# Minibinder variants against a fructose-like enzyme IIB

The target is fructose-like phosphotransferase enzyme IIB component 2 from Bacillota, or one domain of it.

Target sequence: MNIIAVTSCATGIAHTYMAATAIKKACRKKGYTCKVEMQGALGIEHELCVKDIEEADMIIFANDVGVLKSQRFEGYEDKIKHTNPHKVVKDPNSIFE

The starting binder has 92 residues: MSFSELFRAFFSGEEEPSEEMRRELRRRLRNDDRFALEFGGEMYFYIEEKGEDPEKLRELREKAEEFLEELEREIPNPDFLELVRLIQEVLQ

Predicted starting complex, target first:
């Protein structure tokens, strides 16, 4: 499966990175491909392109603030799982529940 | 020196890291914010995963506490230091 995600945490860039790492580890354990965009104090990092979104089997929004450039995801709502960065850090496998 | 080589030297190896490895890790943590945040995140999940066993947690706490205190003294990056504090909470 092709997994993509966006992480964005109001707590700060450290938690944004932790959520991204948690998602990548959970995907790696399943043998899934994974690309995670981070939005925070360093700006948008590892930005998802149109092709990434089109090819994704699942999209994870691990955010507790608004996702920047959310227009990219219009039309893909039924692939989007909404969660939050703190839950993902505490239980990385929860992204697949 | 690669991320994997540095990470293994400090967490997976049975020997103490060399002074060269300590200097290289400090240099990267000070000068590369993305490296620091990635390294800190990997430390967090490594410690949490290995620490699920109470006996392993005690062993890990003893080794990791000294290492984390060293990093607190040497690395000024406040975002990395927040990761260190979160790791210390797991080790409690």
């Amino acid at each position: 499966m092709n997994i993509i995600a966006v992480t964005s945490c109001a707590t700060g860039i450290a938690h944004t990175y932790m959520a991204a790492t948690a998602i990548k580890k959970a995907c790696r354990k399943k043998g899934y491909t994974c690309k995670v965009e981070m939005q925070g104090a360093l700006g948008i990092e590892h930005e998802l392109c149109v092709k990434d979104i089109e090819e994704a089997d699942m999209i994870i929004f691990a955010n507790d603030v608004g996702v920047l450039k959310s227009q990219r995801f219009e039309g893909y709502e039924d692939k989007i799982k909404h969660t939050n960065p703190h839950k993902v850090v505490k239980d990385p496998n929860s992204i697949f529940e | 020196m690669s991320f994997s080589e540095l990470f293994r030297a400090f967490f997976s190896g049975e020997e103490e890291p060399s002074e060269e490895m300590r200097r290289e890790l400090r240099r990267r943590l000070r000068n590369d914010d993305r490296f620091a945040l990635e390294f800190g995140g990997e430390m967090y999940f490594y410690i949490e995963e290995k620490g699920e066993d109470p006996e392993k947690l005690r062993e890990l706490r003893e080794k990791a506490e000294e290492f984390l205190e060293e990093l607190e003294r040497e690395i000024p990056n406040p975002d990395f230091l927040e990761l260190v504090r979160l790791i210390q909470e797991v080790l409690q």

The site on the target is mostly helical. Ile13, Ala14, Tyr17, Met18, Thr21 and Ala22 form a largely nonpolar strip, which Val89 and Pro92 extend, while His15, Lys25, Lys29 and loop residue Glu45 offer polar partners. The binder meets this surface with helices 3 and 5. All structures and binding effects here are computed, not measured.

## 1. Arg34Tyr

Binder Arg34, on helix 3, rests against target Leu42 and forms a salt bridge with target Glu45. In the Arg34Tyr mutant, the predicted interaction is greatly weakened. No reliable complex emerges, so the cause is uncertain, but a rigid ring may fit poorly beside this loop.

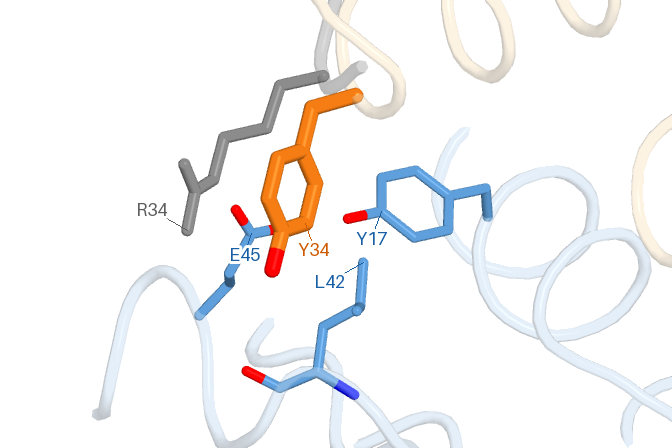
Arg34Tyr, with the old side chain in gray, the new one in orange, and target Tyr17, Leu42 and Glu45 in blue. Dashes in these pictures mark polar contacts in a single prediction; some don't hold up in repeat predictions, and the text doesn't count them.

## 2. Gly41Thr

Binder Gly41, on helix 3, only grazes target Thr21. Gly41Thr is predicted to make the binder more potent at binding, and is carried forward. Threonine lies against target Tyr17 and Met18, probably filling space that glycine leaves empty.

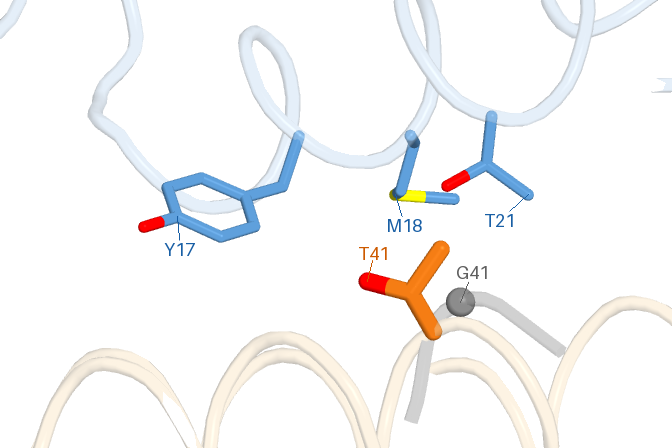
Gly41Thr with target Tyr17, Met18 and Thr21.

## 3. Asp79Asn

Binder Asp79, on helix 5, touches target Ile13. Asp79Asn likely favors complex formation in the model, and is kept. Asparagine holds the same contact, while binder Glu82 gains hydrogen bonds to target His15 and the Ala14 backbone, and binder Leu83 draws away from target Ala14 and Met18. Removing a nearby negative charge may help Glu82 settle.

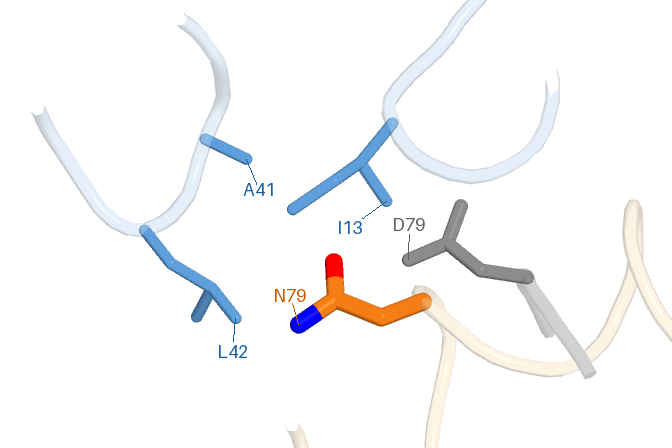
Asp79Asn with target Ile13, Ala41 and Leu42.

## 4. Leu83Ile

Binder Leu83, on helix 5, now scarcely reaches target Ala14. Leu83Ile is predicted to disfavor binding. Isoleucine meets Ala14 and binder Tyr44 reaches target Val89, but binder Thr41 loses target Tyr17 and trades its hydrogen bond to target Thr21 for simple packing. These losses may outweigh the gains.

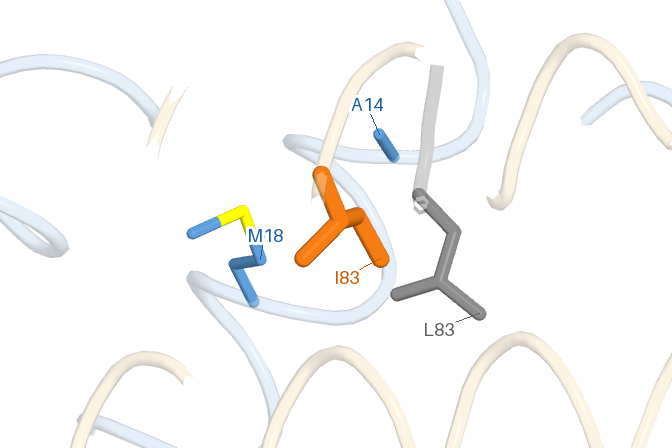
Leu83Ile with target Ala14 and Met18.

## 5. Leu37Trp/Glu38Thr

On binder helix 3, Leu37 touches target Ile13 and Tyr17, and Glu38 also leans on that tyrosine. In this mutant, the modelled interaction is much weaker. No dependable binding geometry results. Tryptophan may be too large, although the two edits cannot be separated.

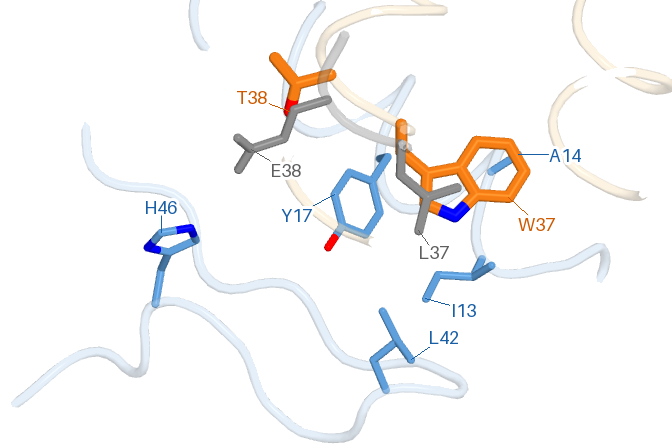
Leu37Trp/Glu38Thr laid onto the earlier design's pose, with target Ile13, Ala14, Tyr17, Leu42 and His46.

## 6. Arg34Phe

Binder Arg34 contacts target Leu42, hydrogen-bonds to its backbone and pairs with target Glu45. Arg34Phe is expected to leave the binder far less potent at binding than the best design so far. As with tyrosine, the binder cannot be placed reliably, which suggests that aromatic rings suit this position poorly.

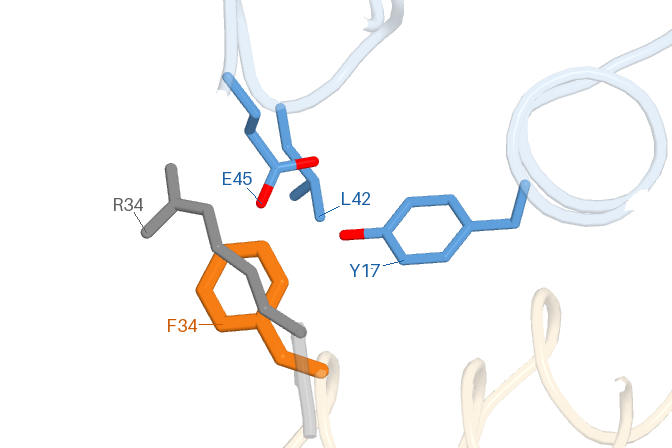
Arg34Phe with target Tyr17, Leu42 and Glu45.

## 7. Leu86Ala

Binder Leu86, on helix 5, covers target His15 and Met18. Leu86Ala is computed to disfavor complex formation. Alanine retains only Met18, binder Thr41 slips off target Tyr17, and the hydrogen bonds to target Thr21 and the Ala14 backbone disappear. A methyl group is probably too small to support this patch.

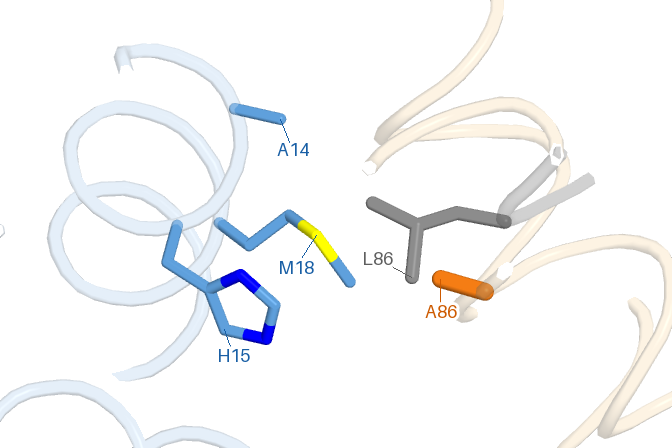
Leu86Ala with target Ala14, His15 and Met18.

## 8. Arg34Lys/Glu82Thr

Binder Arg34 engages target Leu42 and Glu45, while binder Glu82, on helix 5, sits against target Gly12, Ala14 and His15. Together, these edits reduce predicted binding. Lysine keeps the salt bridge but not the backbone hydrogen bond. Threonine touches only Ala14 and loses glutamate's hydrogen bonds, a plausible cost, though neither edit is tested alone.

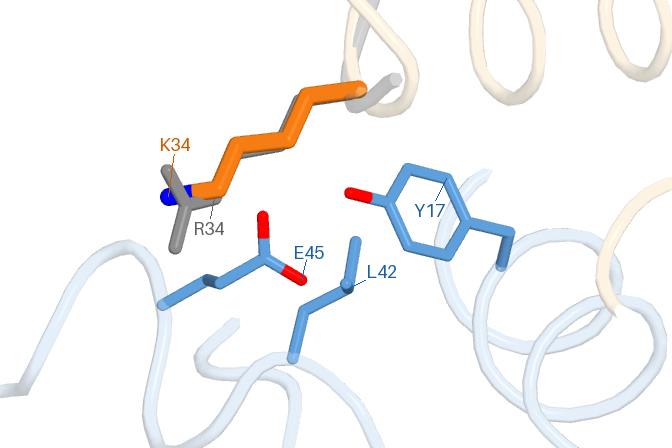
Arg34Lys with target Tyr17, Leu42 and Glu45.

## 9. Glu82Lys/Leu83Phe

Binder Glu82 hydrogen-bonds to target His15 and the backbone of Ala14, a residue that binder Leu83 only brushes. In this mutant, the computed interaction is weakened. Phenylalanine reaches target Ala14 and Met18, but lysine makes almost no contact and binder Asn79 leaves target Ile13. Lysine's inability to accept those hydrogen bonds may contribute, as may the ring's bulk.

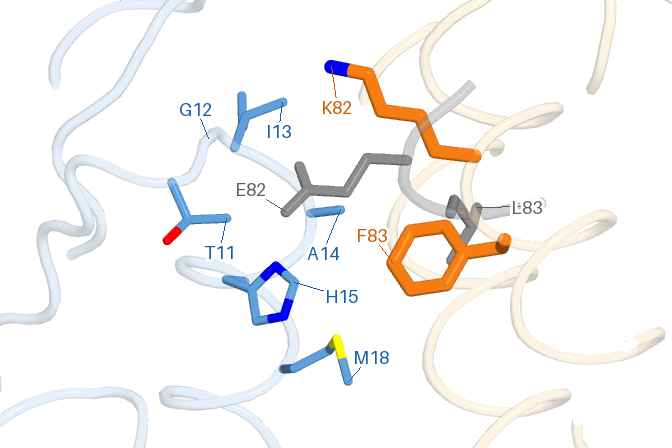
Glu82Lys/Leu83Phe with target Thr11 through His15 and Met18.

## 10. Glu48Leu/Leu83Ile

Binder Glu48, on helix 3, has no lasting target contact, and binder Leu83 skims target Ala14. The pair is predicted to make the binder far more potent at binding, and both edits are carried forward. Isoleucine nestles against target Ala14 and Met18, while leucine lightly touches target Val89, Lys90 and Pro92. Binder Tyr44 now contacts Val89 and hydrogen-bonds to its backbone. Since Leu83Ile alone fares worse, Glu48Leu appears decisive, alone or in partnership, perhaps by removing a charge beside a nonpolar patch.

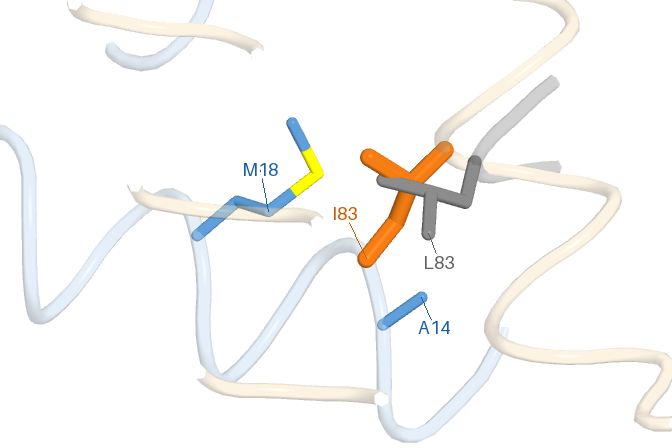
Leu83Ile with target Ala14 and Met18, the old binder laid onto the new pose.

## 11. Glu49Gln/Leu86Ile

Binder Glu49, on helix 3, forms a salt bridge with target Lys29, and binder Leu86 touches target Met18. These edits are expected to disfavor complex formation strongly. Isoleucine adds target His15, but glutamine finds no stable partner, and packing against target Tyr17 and Pro92 thins. The lost charge may matter, as may isoleucine's lower helix propensity.

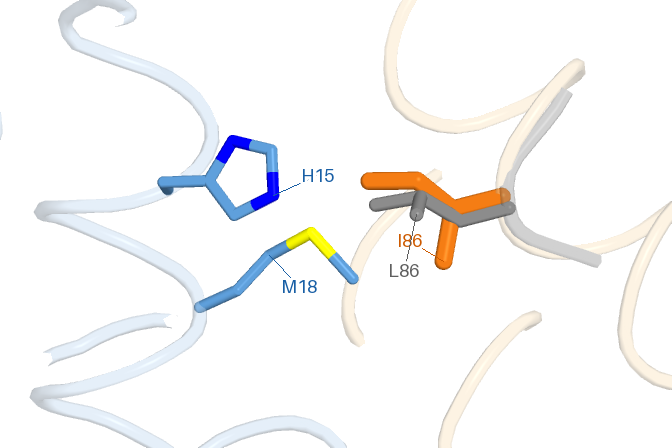
Leu86Ile with target His15 and Met18.

## 12. Glu38Arg/Leu86Met

Binder Glu38 now hardly meets target Tyr17, while binder Leu86 rests on target Met18. The edits have a roughly neutral influence on predicted binding and are not kept. Arginine stays peripheral, and methionine covers target His15 and Met18, apparently a fair substitute for leucine.

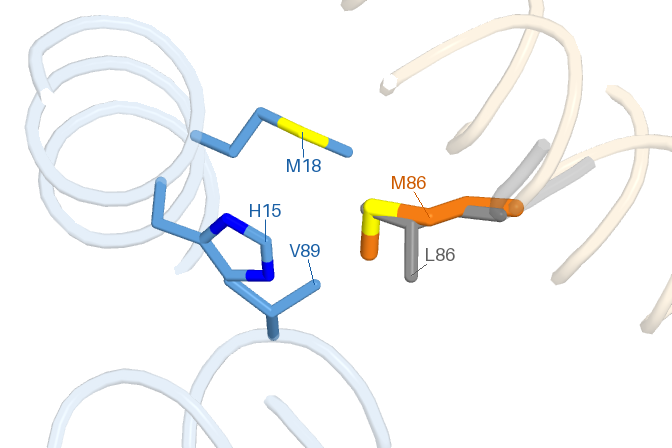
Leu86Met with target His15, Met18 and Val89.

## 13. Arg34Ser

In the best design so far, binder Arg34 retains only its salt bridge to target Glu45. In the Arg34Ser mutant, the predicted interaction is about preserved, and arginine stays. Serine makes no persistent contact, so the bridge seems dispensable here. The earlier aromatic edits may have suffered from their shape, or from a setting in which arginine did more.

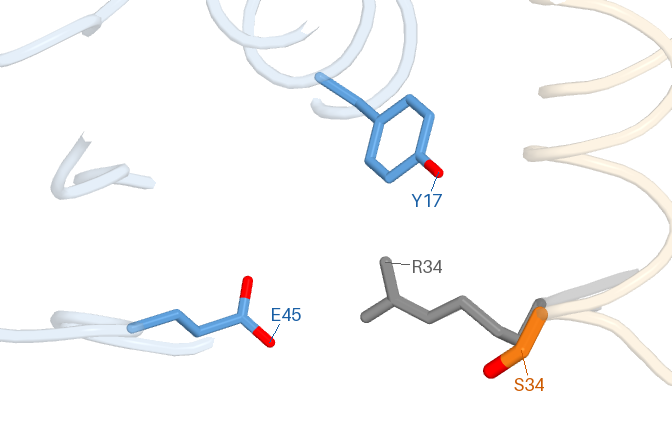
Arg34Ser with target Tyr17 and Glu45.

## 14. Leu37Tyr

Binder Leu37 sits against target Ala14 and Tyr17. Leu37Tyr is predicted to render the binder much less potent at binding. Tyrosine keeps Tyr17 but shifts from Ala14 to target Ile13, while binder Phe45 loses target Pro92 and the bridge to target Lys29 breaks. The larger ring may push helix 3 out of position.

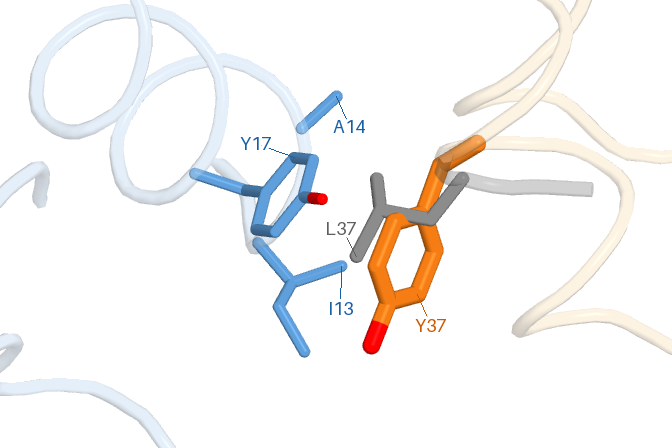
Leu37Tyr with target Ile13, Ala14 and Tyr17.

## 15. Glu49Trp

Binder Glu49 pairs with target Lys29. In the model, Glu49Trp strongly disfavors complex formation. Tryptophan lies along target Lys25 and Lys29 without balancing their charge, and binder Thr41 loses target Tyr17. Together with the Glu49Gln/Leu86Ile result, this suggests that the acidic group matters.

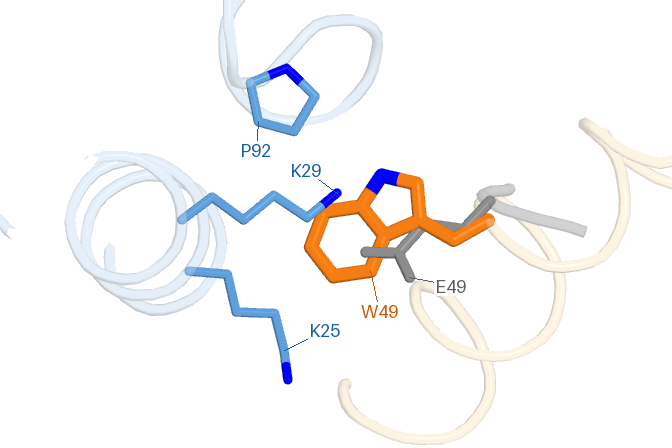
Glu49Trp with target Lys25, Lys29 and Pro92.

## 16. Leu37Tyr/Phe45Ile

Binder Leu37 touches target Ala14 and Tyr17, and binder Phe45, on helix 3, spans target Met18, Thr21, Ala22, Lys25 and Pro92. These edits sharply reduce predicted binding. No trustworthy complex is obtained. Leu37Tyr is very costly alone, so the effect of the smaller isoleucine remains unresolved.

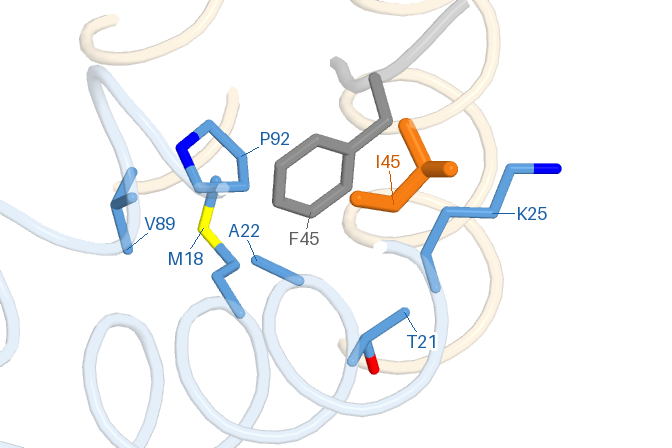
Phe45Ile with target Met18, Thr21, Ala22, Lys25, Val89 and Pro92.

## 17. Leu37Tyr/Phe45Glu

Binder Leu37 and Phe45 cover the target strip around Tyr17 and Met18, respectively. In this mutant, the computed interaction is greatly weakened. The binder's placement is again uncertain. Burying a charge on nonpolar surface is probably unfavorable, but Leu37Tyr could account for the outcome by itself.

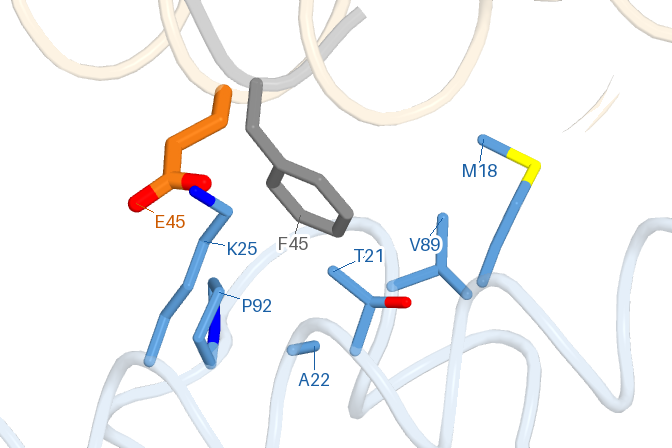
Phe45Glu laid onto the earlier design's pose, with target Met18, Thr21, Ala22, Lys25, Val89 and Pro92.

## The best design and what the target wants

The best design overall is mutant 10, which carries Gly41Thr/Glu48Leu/Asp79Asn/Leu83Ile. Its interface is modelled with confidence, and its predicted binding is far better than that of the start.

Final sequence: MSFSELFRAFFSGEEEPSEEMRRELRRRLRNDDRFALEFGTEMYFYILEKGEDPEKLRELREKAEEFLEELEREIPNPNFLEIVRLIQEVLQ

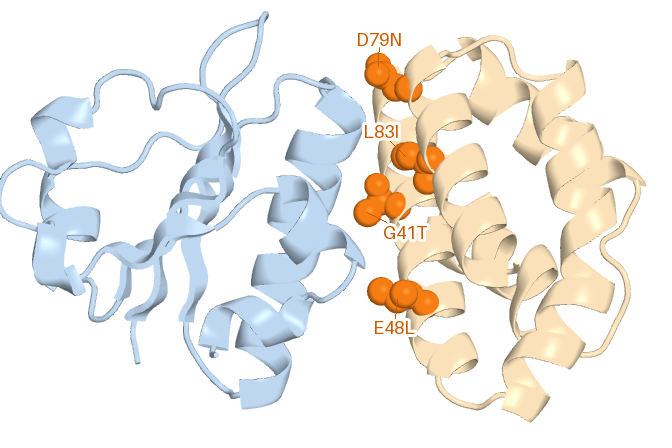
The final complex, with the target in pale blue, the binder in pale orange and side chains that differ from the start as orange spheres.

On binder helix 3, the predictions favor close packing along the target strip: leucine at 37 against Ala14 and Tyr17, and compact threonine at 41 against Tyr17, Met18 and Thr21. Aromatic binder residues Tyr44 and Phe45 extend this cover to target Val89 and Pro92, though neither is edited alone. An acid is favored at binder position 49, facing target Lys29, and the untested binder Glu42 similarly pairs with target Lys25.

On binder helix 5, they favor neutral asparagine at 79, probably glutamate at 82 to hydrogen-bond with target His15, and leucine or methionine at 86 over target Met18. Isoleucine at binder position 83 is favored only alongside leucine at 48.

Binder positions 34 and 38 appear more forgiving, accepting serine and arginine, respectively. The predictions argue against aromatic rings at 34, 37 and 49, and against shrinking 86 to alanine.